# Side-chain changes in a minibinder against an HxlR-type helix-turn-helix protein

The target is an HxlR-type helix-turn-helix domain-containing protein from Bacteroidota, or possibly one domain of it.

Target sequence: MMQVTSKEQGALVVADVLEIIGGKWRGLILAKLCDGPKRFNELKLDLKKVTSSTLTKELRHLEELKMIERAVIQESPIIVEYRMTTHGASIKQLIYQIIEWGLEHRKKVIGEK

Starting sequence of the 65-residue minibinder: SPTSAEKAEMLKEAARLISEGKYDDAADILFDVADGDDLGNPDDRIIALFVSILALTIAVKRANQ

In silico complex, binder last:
């Protein structure tokens, strides 16, 4: 079965994706950053119920995964922004594919052709 | 704290609100689901996956308005 290694690699890749979007606040953080860069307190306000401790942990994790980057935009006082990387922004293409597949599926199920 | 079954129903309602263009109402539901404690069971991960999908769907839909 020469294809076993390829199937194992496929399963490991899916697990990597779940590390990104399988955290409760990670998708919400990414969704807010789709509108542009935000400071920590802007994100905390936009997410309403997230604690500062949780937001700090999730931002660090997303940065480690290269989905977002942290930029110091001012030094006196220090001001930090978070923004999606080019790689992070590409997750929107996954969402477009889910929508496209869903539209085709509905077309087949509803029987419009 | 909501059960896994209650969170699933909340996610269905959020998806319905998204289909109606009621994005702020849907987002509020997603914040409530995310606020719940993580019990470390498999349901938590599946619920988090759907929160992410719906949150990103809202972001995509808003960009197209």
């Amino acid at each position: 079965m020469m294809q076993v290694t390829s199937k194992e690699q496929g399963a490991l890749v899916v697990a990597d994706v779940l590390e990104i979007i399988g955290g409760k606040w990670r998708g919400l953080i990414l969704a807010k950053l789709c509108d542009g860069p935000k400071r920590f307190n802007e994100l905390k306000l936009d997410l309403k119920k997230v604690t500062s401790s949780t937001l700090t942990k999730e931002l660090r994790h997303l940065e480690e995964l290269k989905m977002i980057e942290r930029a110091v935009i001012q030094e006196s006082p220090i001001i930090v922004e978070y923004r999606m990387t080019t790689h992070g922004a590409s997750i929107k293409q996954l969402i477009y594919q889910i929508i496209e597949w869903g539209l085709e599926h509905r077309k087949k199920v509803i029987g419009e052709k | 704290s909501p059960t896994s079954a209650e969170k699933a129903e909340m996610l269905k309602e959020a998806a319905r609100l998204i289909s109606e263009g009621k994005y702020d109402d849907a987002a509020d539901i997603l914040f409530d689901v995310a606020d719940g404690d993580d019990l470390g069971n498999p349901d938590d991960r599946i619920i988090a996956l759907f929160v992410s999908i719906l949150a990103l769907t809202i972001a995509v839909k808003r960009a197209n308005q």

The site on the target is mostly helical. It includes hydrophobic residues such as Ile21, Trp25, Leu28, Leu30, Ile91 and Ile95, along with loop segments that carry Gly23, Lys24, Lys48 and Lys49. The binder meets this surface with its second and third helices and the loop between them.

All structures here are computer models, and every effect on binding is predicted from them, not measured. Each mutant is made from the best design so far and compared with it.

1. The change p.Ser52Asn replaces a helix 3 serine that rests against target Ile21 and hydrogen-bonds to the target backbone at Ile21 and Gly27. With it applied, binding is predicted to be greatly reduced, and serine stays. The mutant cannot be placed reliably on the target, so its contacts are unknown. Asparagine is also polar, but it is probably too long to make the same bonds so close to the backbone.

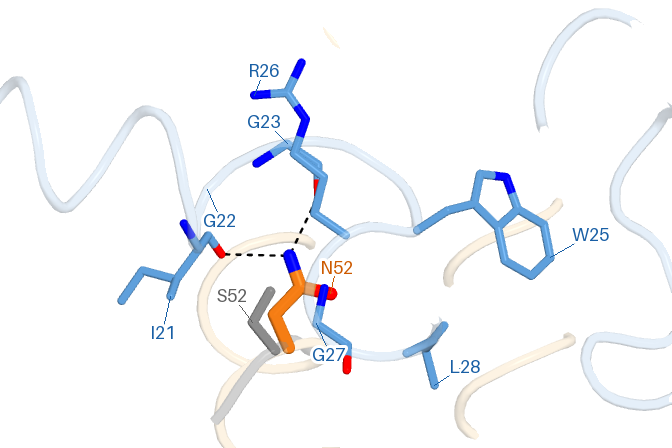
The change p.Ser52Asn near target Ile21 and Gly27, with the old side chain in gray, the new one in orange and target residues in blue. Here and below, any dashes link polar atoms that lie close in one sampled model; a bond that most other predictions lack is treated as absent in the text.

2. Near the end of helix 3, p.Asn64Ser shortens a residue that only grazes target Tyr96. This mutant is expected to bind about as well as the starting design, and the change is not kept. The serine makes no consistent contact with the target, which suggests that the original touch contributes little.

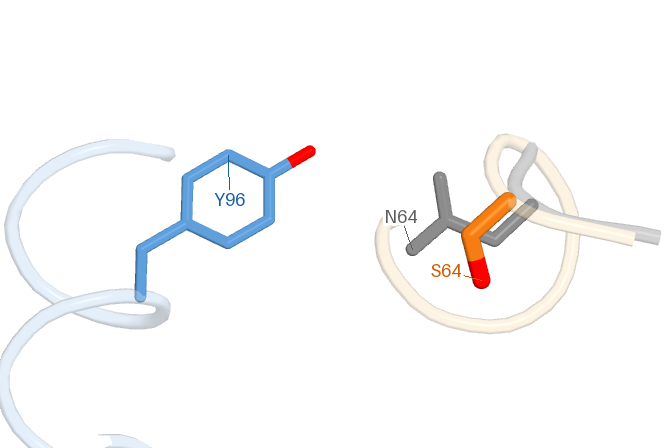
The change p.Asn64Ser beside target Tyr96.

3. The change p.Ala59Ile enlarges a helix 3 alanine that sits against target Ala31 and Cys34. Following it, the target is predicted to be bound far worse than by the starting design, so alanine remains. No dependable bound arrangement emerges. The likely reason is that a gap suited to a methyl group cannot take a branched side chain.

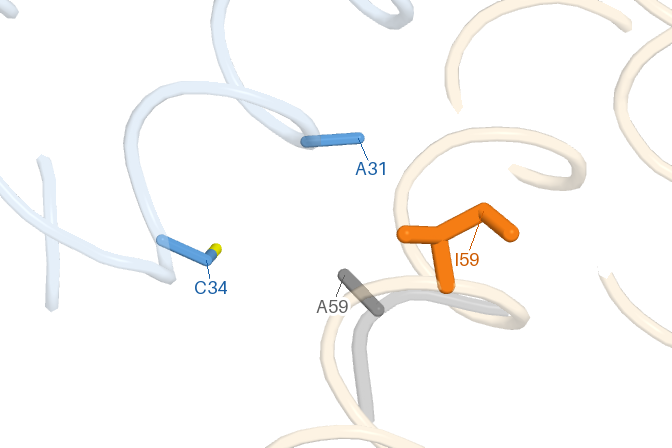
The p.Ala59Ile mutant laid onto the earlier design's pose, with target Ala31 and Cys34.

4. One helical turn earlier, p.Ala55Phe puts an aromatic ring where alanine touches target Leu28. It yields a looser binder in the prediction and is set aside. The model leaves the mutant's position uncertain, but a plausible reading is that the ring keeps helix 3 from lying close to the target.

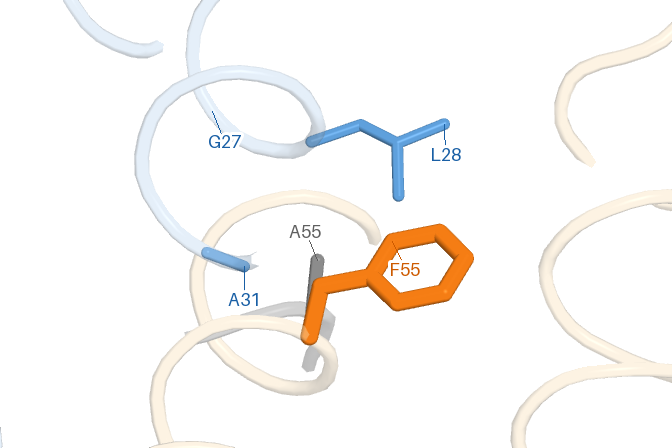
The change p.Ala55Phe with target Gly27, Leu28 and Ala31.

5. In helix 2, p.Ala27Glu replaces an alanine that has no lasting contact with the target. With this change, predicted binding is greatly enhanced, and the mutant becomes the best design so far. The glutamate forms a salt bridge with target Lys32. Its length and negative charge appear to recruit a partner that alanine cannot reach. It may also offset repulsion from binder Arg62, which lies near the same lysine.

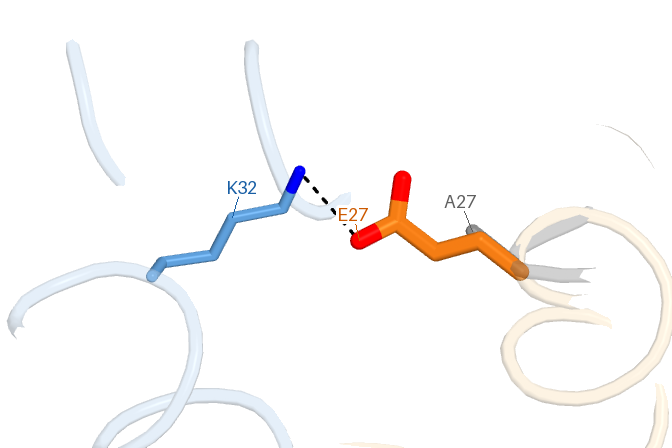
The change p.Ala27Glu beside target Lys32.

6. The change p.Phe31Trp enlarges a helix 2 ring that lies against target Leu28, Leu47 and Lys48. The mutant is computed to bind far worse and is dropped. Tryptophan touches the same residues, but the salt bridge from binder Asp28 to target Lys48 disappears. The larger ring seems to disturb a neighboring interaction without finding a new partner.

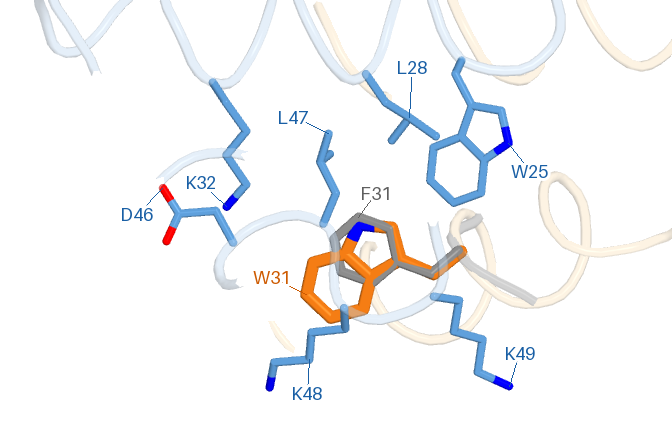
The change p.Phe31Trp among target Leu28, Leu47 and Lys48.

7. In helix 3, p.Leu56Met replaces a leucine nestled among target Leu30, Ala31, Ile91 and Ile95. After this change, the target is expected to be bound less well than by the best design so far, and leucine is retained. Methionine reaches target Cys34 but loses Ile91. Both side chains are hydrophobic, so the difference probably lies in shape, with branched leucine fitting the pocket better than a flexible, unbranched chain.

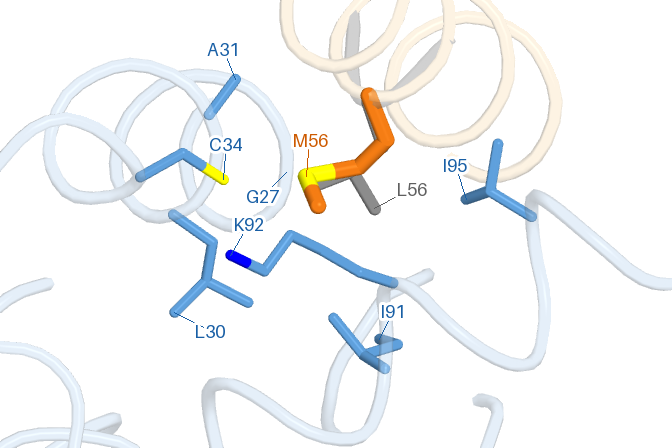
The change p.Leu56Met among target Leu30, Ala31, Cys34, Ile91 and Ile95.

8. The change p.Phe31Ile puts a branched aliphatic residue in place of the ring that contacts target Leu28, Leu47 and Lys48. It yields a tighter binder in the model and is carried forward with Glu27. Isoleucine keeps those partners and adds target Trp25 and Lys49. Elsewhere, binder Asp38 gains a salt bridge to target Lys24, and binder Arg45 meets target Gly22. In exchange, binder Leu30 leaves target Leu28, and binder Ala34 loses its backbone hydrogen bond to target Trp25. The smaller side chain may let the whole binder settle a little differently.

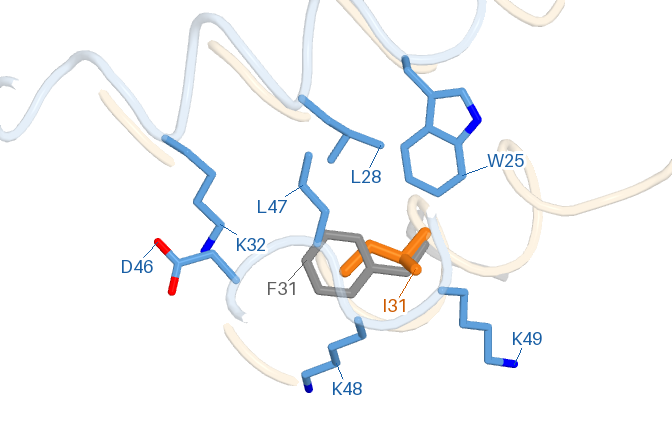
The change p.Phe31Ile among target Trp25, Leu28, Leu47, Lys48 and Lys49.

9. Late in helix 2, p.Ala34Phe replaces an alanine that touches target Trp25 and makes a backbone hydrogen bond to target Lys24. With phenylalanine in place, modelled binding falls sharply, so alanine stays. The hydrogen bond survives, but the ring leans on Lys24 instead of Trp25. Binder Asp35, Asp38 and Arg45 lose their respective contacts with target Lys49, Lys24 and Gly22, suggesting that the bulk displaces this whole stretch.

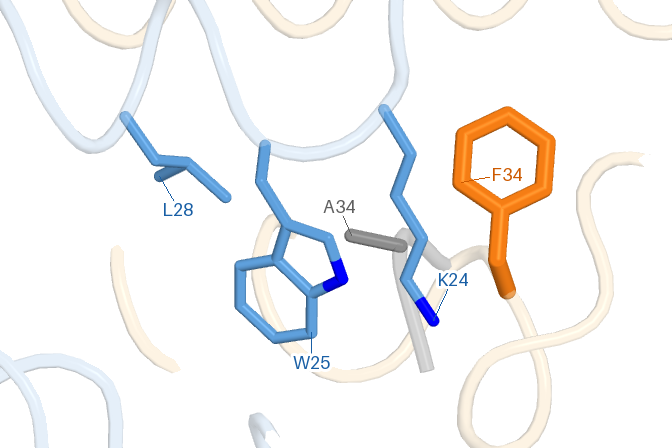
The change p.Ala34Phe with target Lys24, Trp25 and Leu28.

10. The change p.Asp35Lys reverses the charge of a helix 2 residue lying against target Lys49. This mutant is predicted to bind worse and is not kept. The new lysine still touches Lys49, so the contacts alone do not explain the result. Repulsion from this lysine-rich part of the target is a reasonable inference.

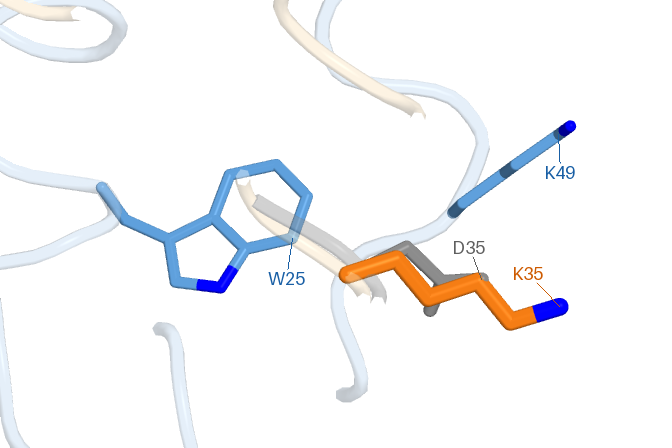
The change p.Asp35Lys with target Trp25 and Lys49.

11. The change p.Leu56Tyr replaces the leucine enclosed by target Leu30, Ala31, Ile91 and Ile95. Following it, the target is expected to be held far more weakly, and leucine again remains. The model finds no trustworthy placement for the mutant. Tyrosine's rigid ring and polar hydroxyl are probably hard to accommodate in this nonpolar pocket.

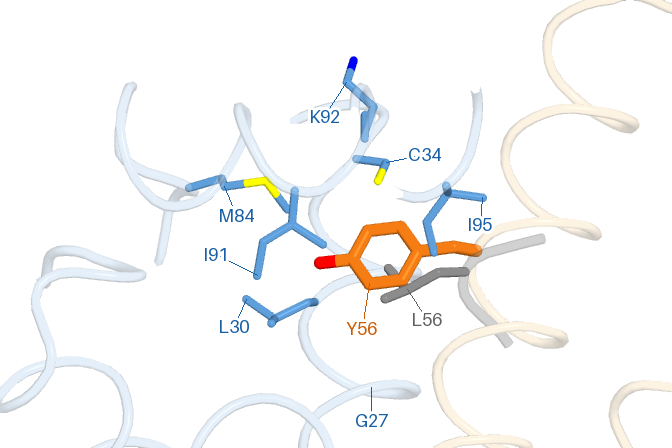
The change p.Leu56Tyr among target Leu30, Cys34, Ile91 and Ile95.

12. In helix 3, p.Ala48Thr alters an alanine lying against target Gly22, Gly23 and Lys24. The result is a looser predicted binder, which is set aside. Threonine touches the same residues, but the backbone hydrogen bonds to target Lys24 move from binder Ala34 and Gly36 to binder Asp35 and Asp37, and binder Asp38 loses its salt bridge. Glycines allow a very close approach, so even modest extra bulk may force the binder's loop to rearrange.

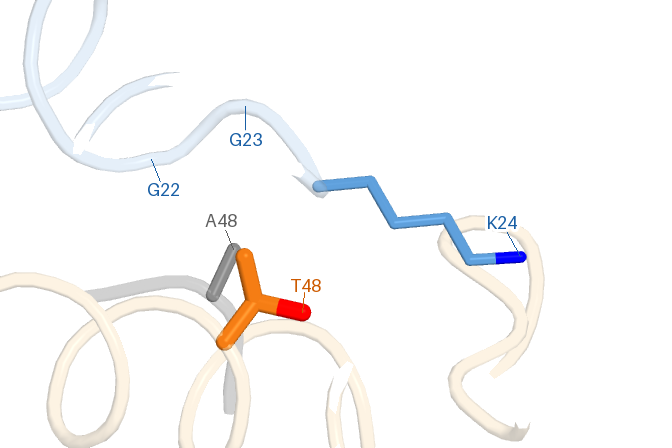
The change p.Ala48Thr against target Gly22, Gly23 and Lys24.

13. The change p.Ala59Asn brings a polar amide to the spot where alanine meets target Ala31 and Cys34. With it applied, computed binding is much reduced, and alanine is kept. Asparagine still touches target Cys34 and hydrogen-bonds to the target's Ala31 backbone, Asp35 and Lys92. However, binder Val60 loses contact with target Lys92, as does binder Arg45 with target Gly22. Taken with the isoleucine mutant here, this points to a size limit that new hydrogen bonds do not overcome.

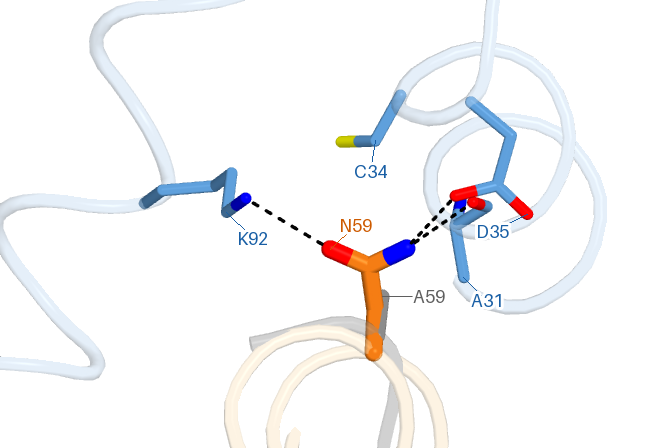
The change p.Ala59Asn with target Ala31, Cys34, Asp35 and Lys92.

14. In helix 2, p.Asp32Glu lengthens an acidic residue that forms a salt bridge with target Lys49. The mutant is predicted to bind about as well as the best design so far, so aspartate stays. Glutamate preserves the bridge and also lies against the lysine. Charge seems to matter more than exact length, perhaps because lysine is flexible enough to meet either acid.

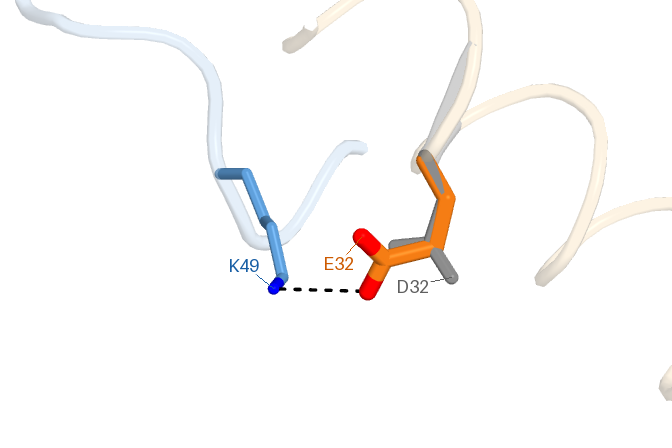
The change p.Asp32Glu beside target Lys49.

15. The change p.Leu49Val shortens a helix 3 residue that touches target Leu18 and Ile21. Following it, the target is expected to be bound better, and valine joins Glu27 and Ile31 in the best design so far. Valine keeps only the contact with target Ile21, so the contacts offer no clear explanation. Leucine may simply be a little crowded here.

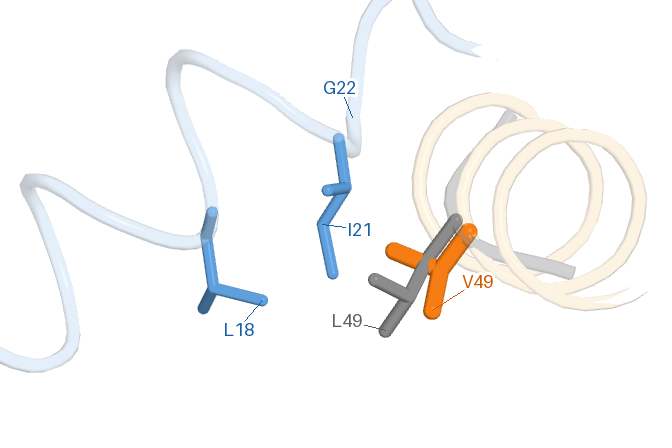
The change p.Leu49Val with target Leu18, Ile21 and Gly22.

16. Now alongside binder Ile31 and Val49, p.Leu56Met again replaces the leucine that contacts target Leu30, Ala31, Ile91 and Ile95. It yields a looser binder in the model and is dropped. As before, methionine trades target Ile91 for Cys34, and this time the bridge from binder Asp38 to target Lys24 is lost too. The repeated result suggests that the preference for leucine belongs to the pocket itself.

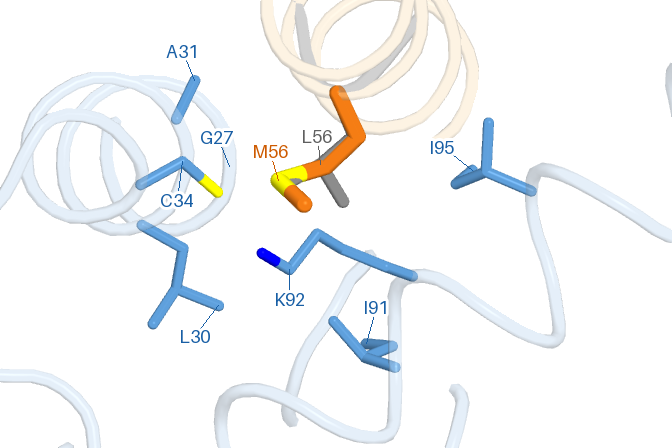
The change p.Leu56Met with target Leu30, Ala31, Cys34, Ile91 and Ile95.

17. The change p.Ile31Thr puts a smaller, polar residue where isoleucine spans target Trp25, Leu28, Leu47, Lys48 and Lys49. With threonine there, binding is predicted to drop steeply, and isoleucine is retained. Of those partners only Trp25 and Leu28 remain, and target Lys24 loses both its packing against binder Ala34 and its bridge to binder Asp38. Threonine branches as isoleucine does, so what is missing is probably nonpolar reach.

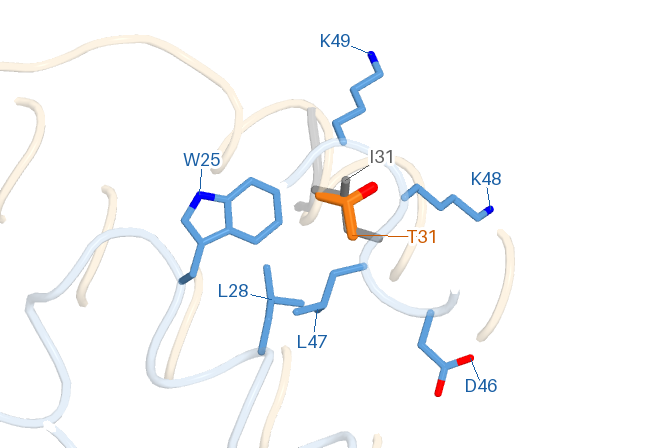
The change p.Ile31Thr among target Trp25, Leu28, Leu47, Lys48 and Lys49.

18. The change p.Ala48Ile places a larger hydrophobic residue where alanine meets target Gly22, Gly23 and Lys24. This mutant is computed to bind far worse and is not kept. Isoleucine has the same neighbors, and binder Asp35 now touches target Trp25. However, binder Ala34 no longer rests against target Lys24, and binder Ser52 loses its hydrogen bond to target Gly27. Since isoleucine costs more than threonine here, bulk probably pries helix 3 away from the target backbone.

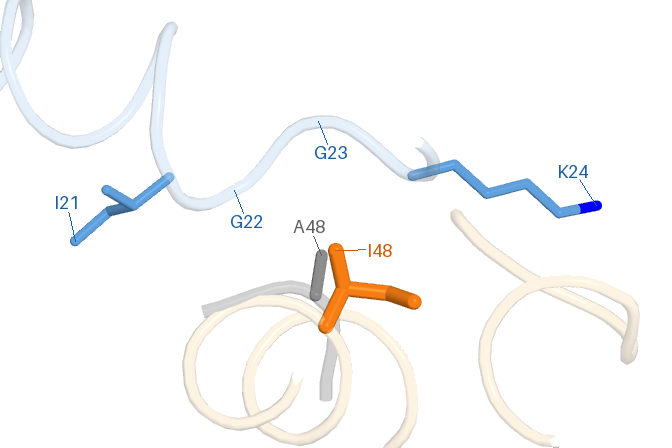
The change p.Ala48Ile against target Ile21, Gly22, Gly23 and Lys24.

The best design overall combines p.Ala27Glu, p.Phe31Ile and p.Leu49Val. It is predicted to bind far better than the starting design, and its interface is modelled with confidence.

Final sequence: SPTSAEKAEMLKEAARLISEGKYDDAEDILIDVADGDDLGNPDDRIIAVFVSILALTIAVKRANQ

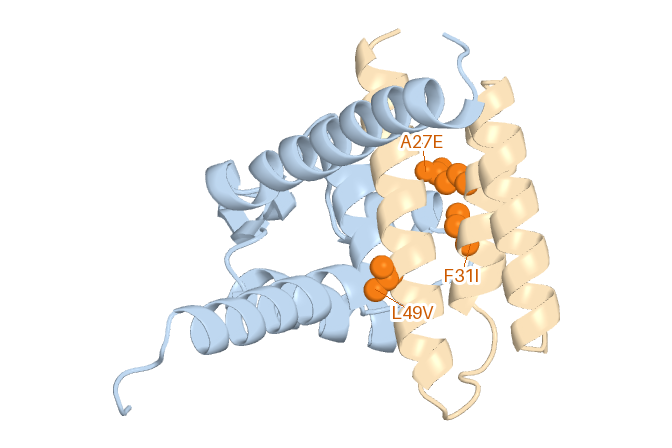
The whole final complex, with the target in pale blue, the binder in pale orange and the side chains that differ from the start as orange spheres.

Against this target, the predictions favor a binder whose second helix and adjoining loop offer acids to the lysines. Binder Glu27, Asp28, Asp32 and Asp38 pair with target Lys32, Lys48, Lys49 and Lys24, respectively, and either acid serves at binder position 32. Amid these charges, binder position 31 does best with a medium-sized aliphatic side chain, isoleucine being preferred to an aromatic ring or threonine.

On the binder's third helix, the predictions favor a close fit. Ser52 bonds to the target backbone, Leu56 fills the hydrophobic pocket, and the shorter valine is preferred to leucine at position 49. Alanine fares better than every larger residue tried at binder positions 34, 48, 55 and 59. The models argue against bulk at those positions or at 52, a positive charge at 35, and methionine or tyrosine at 56.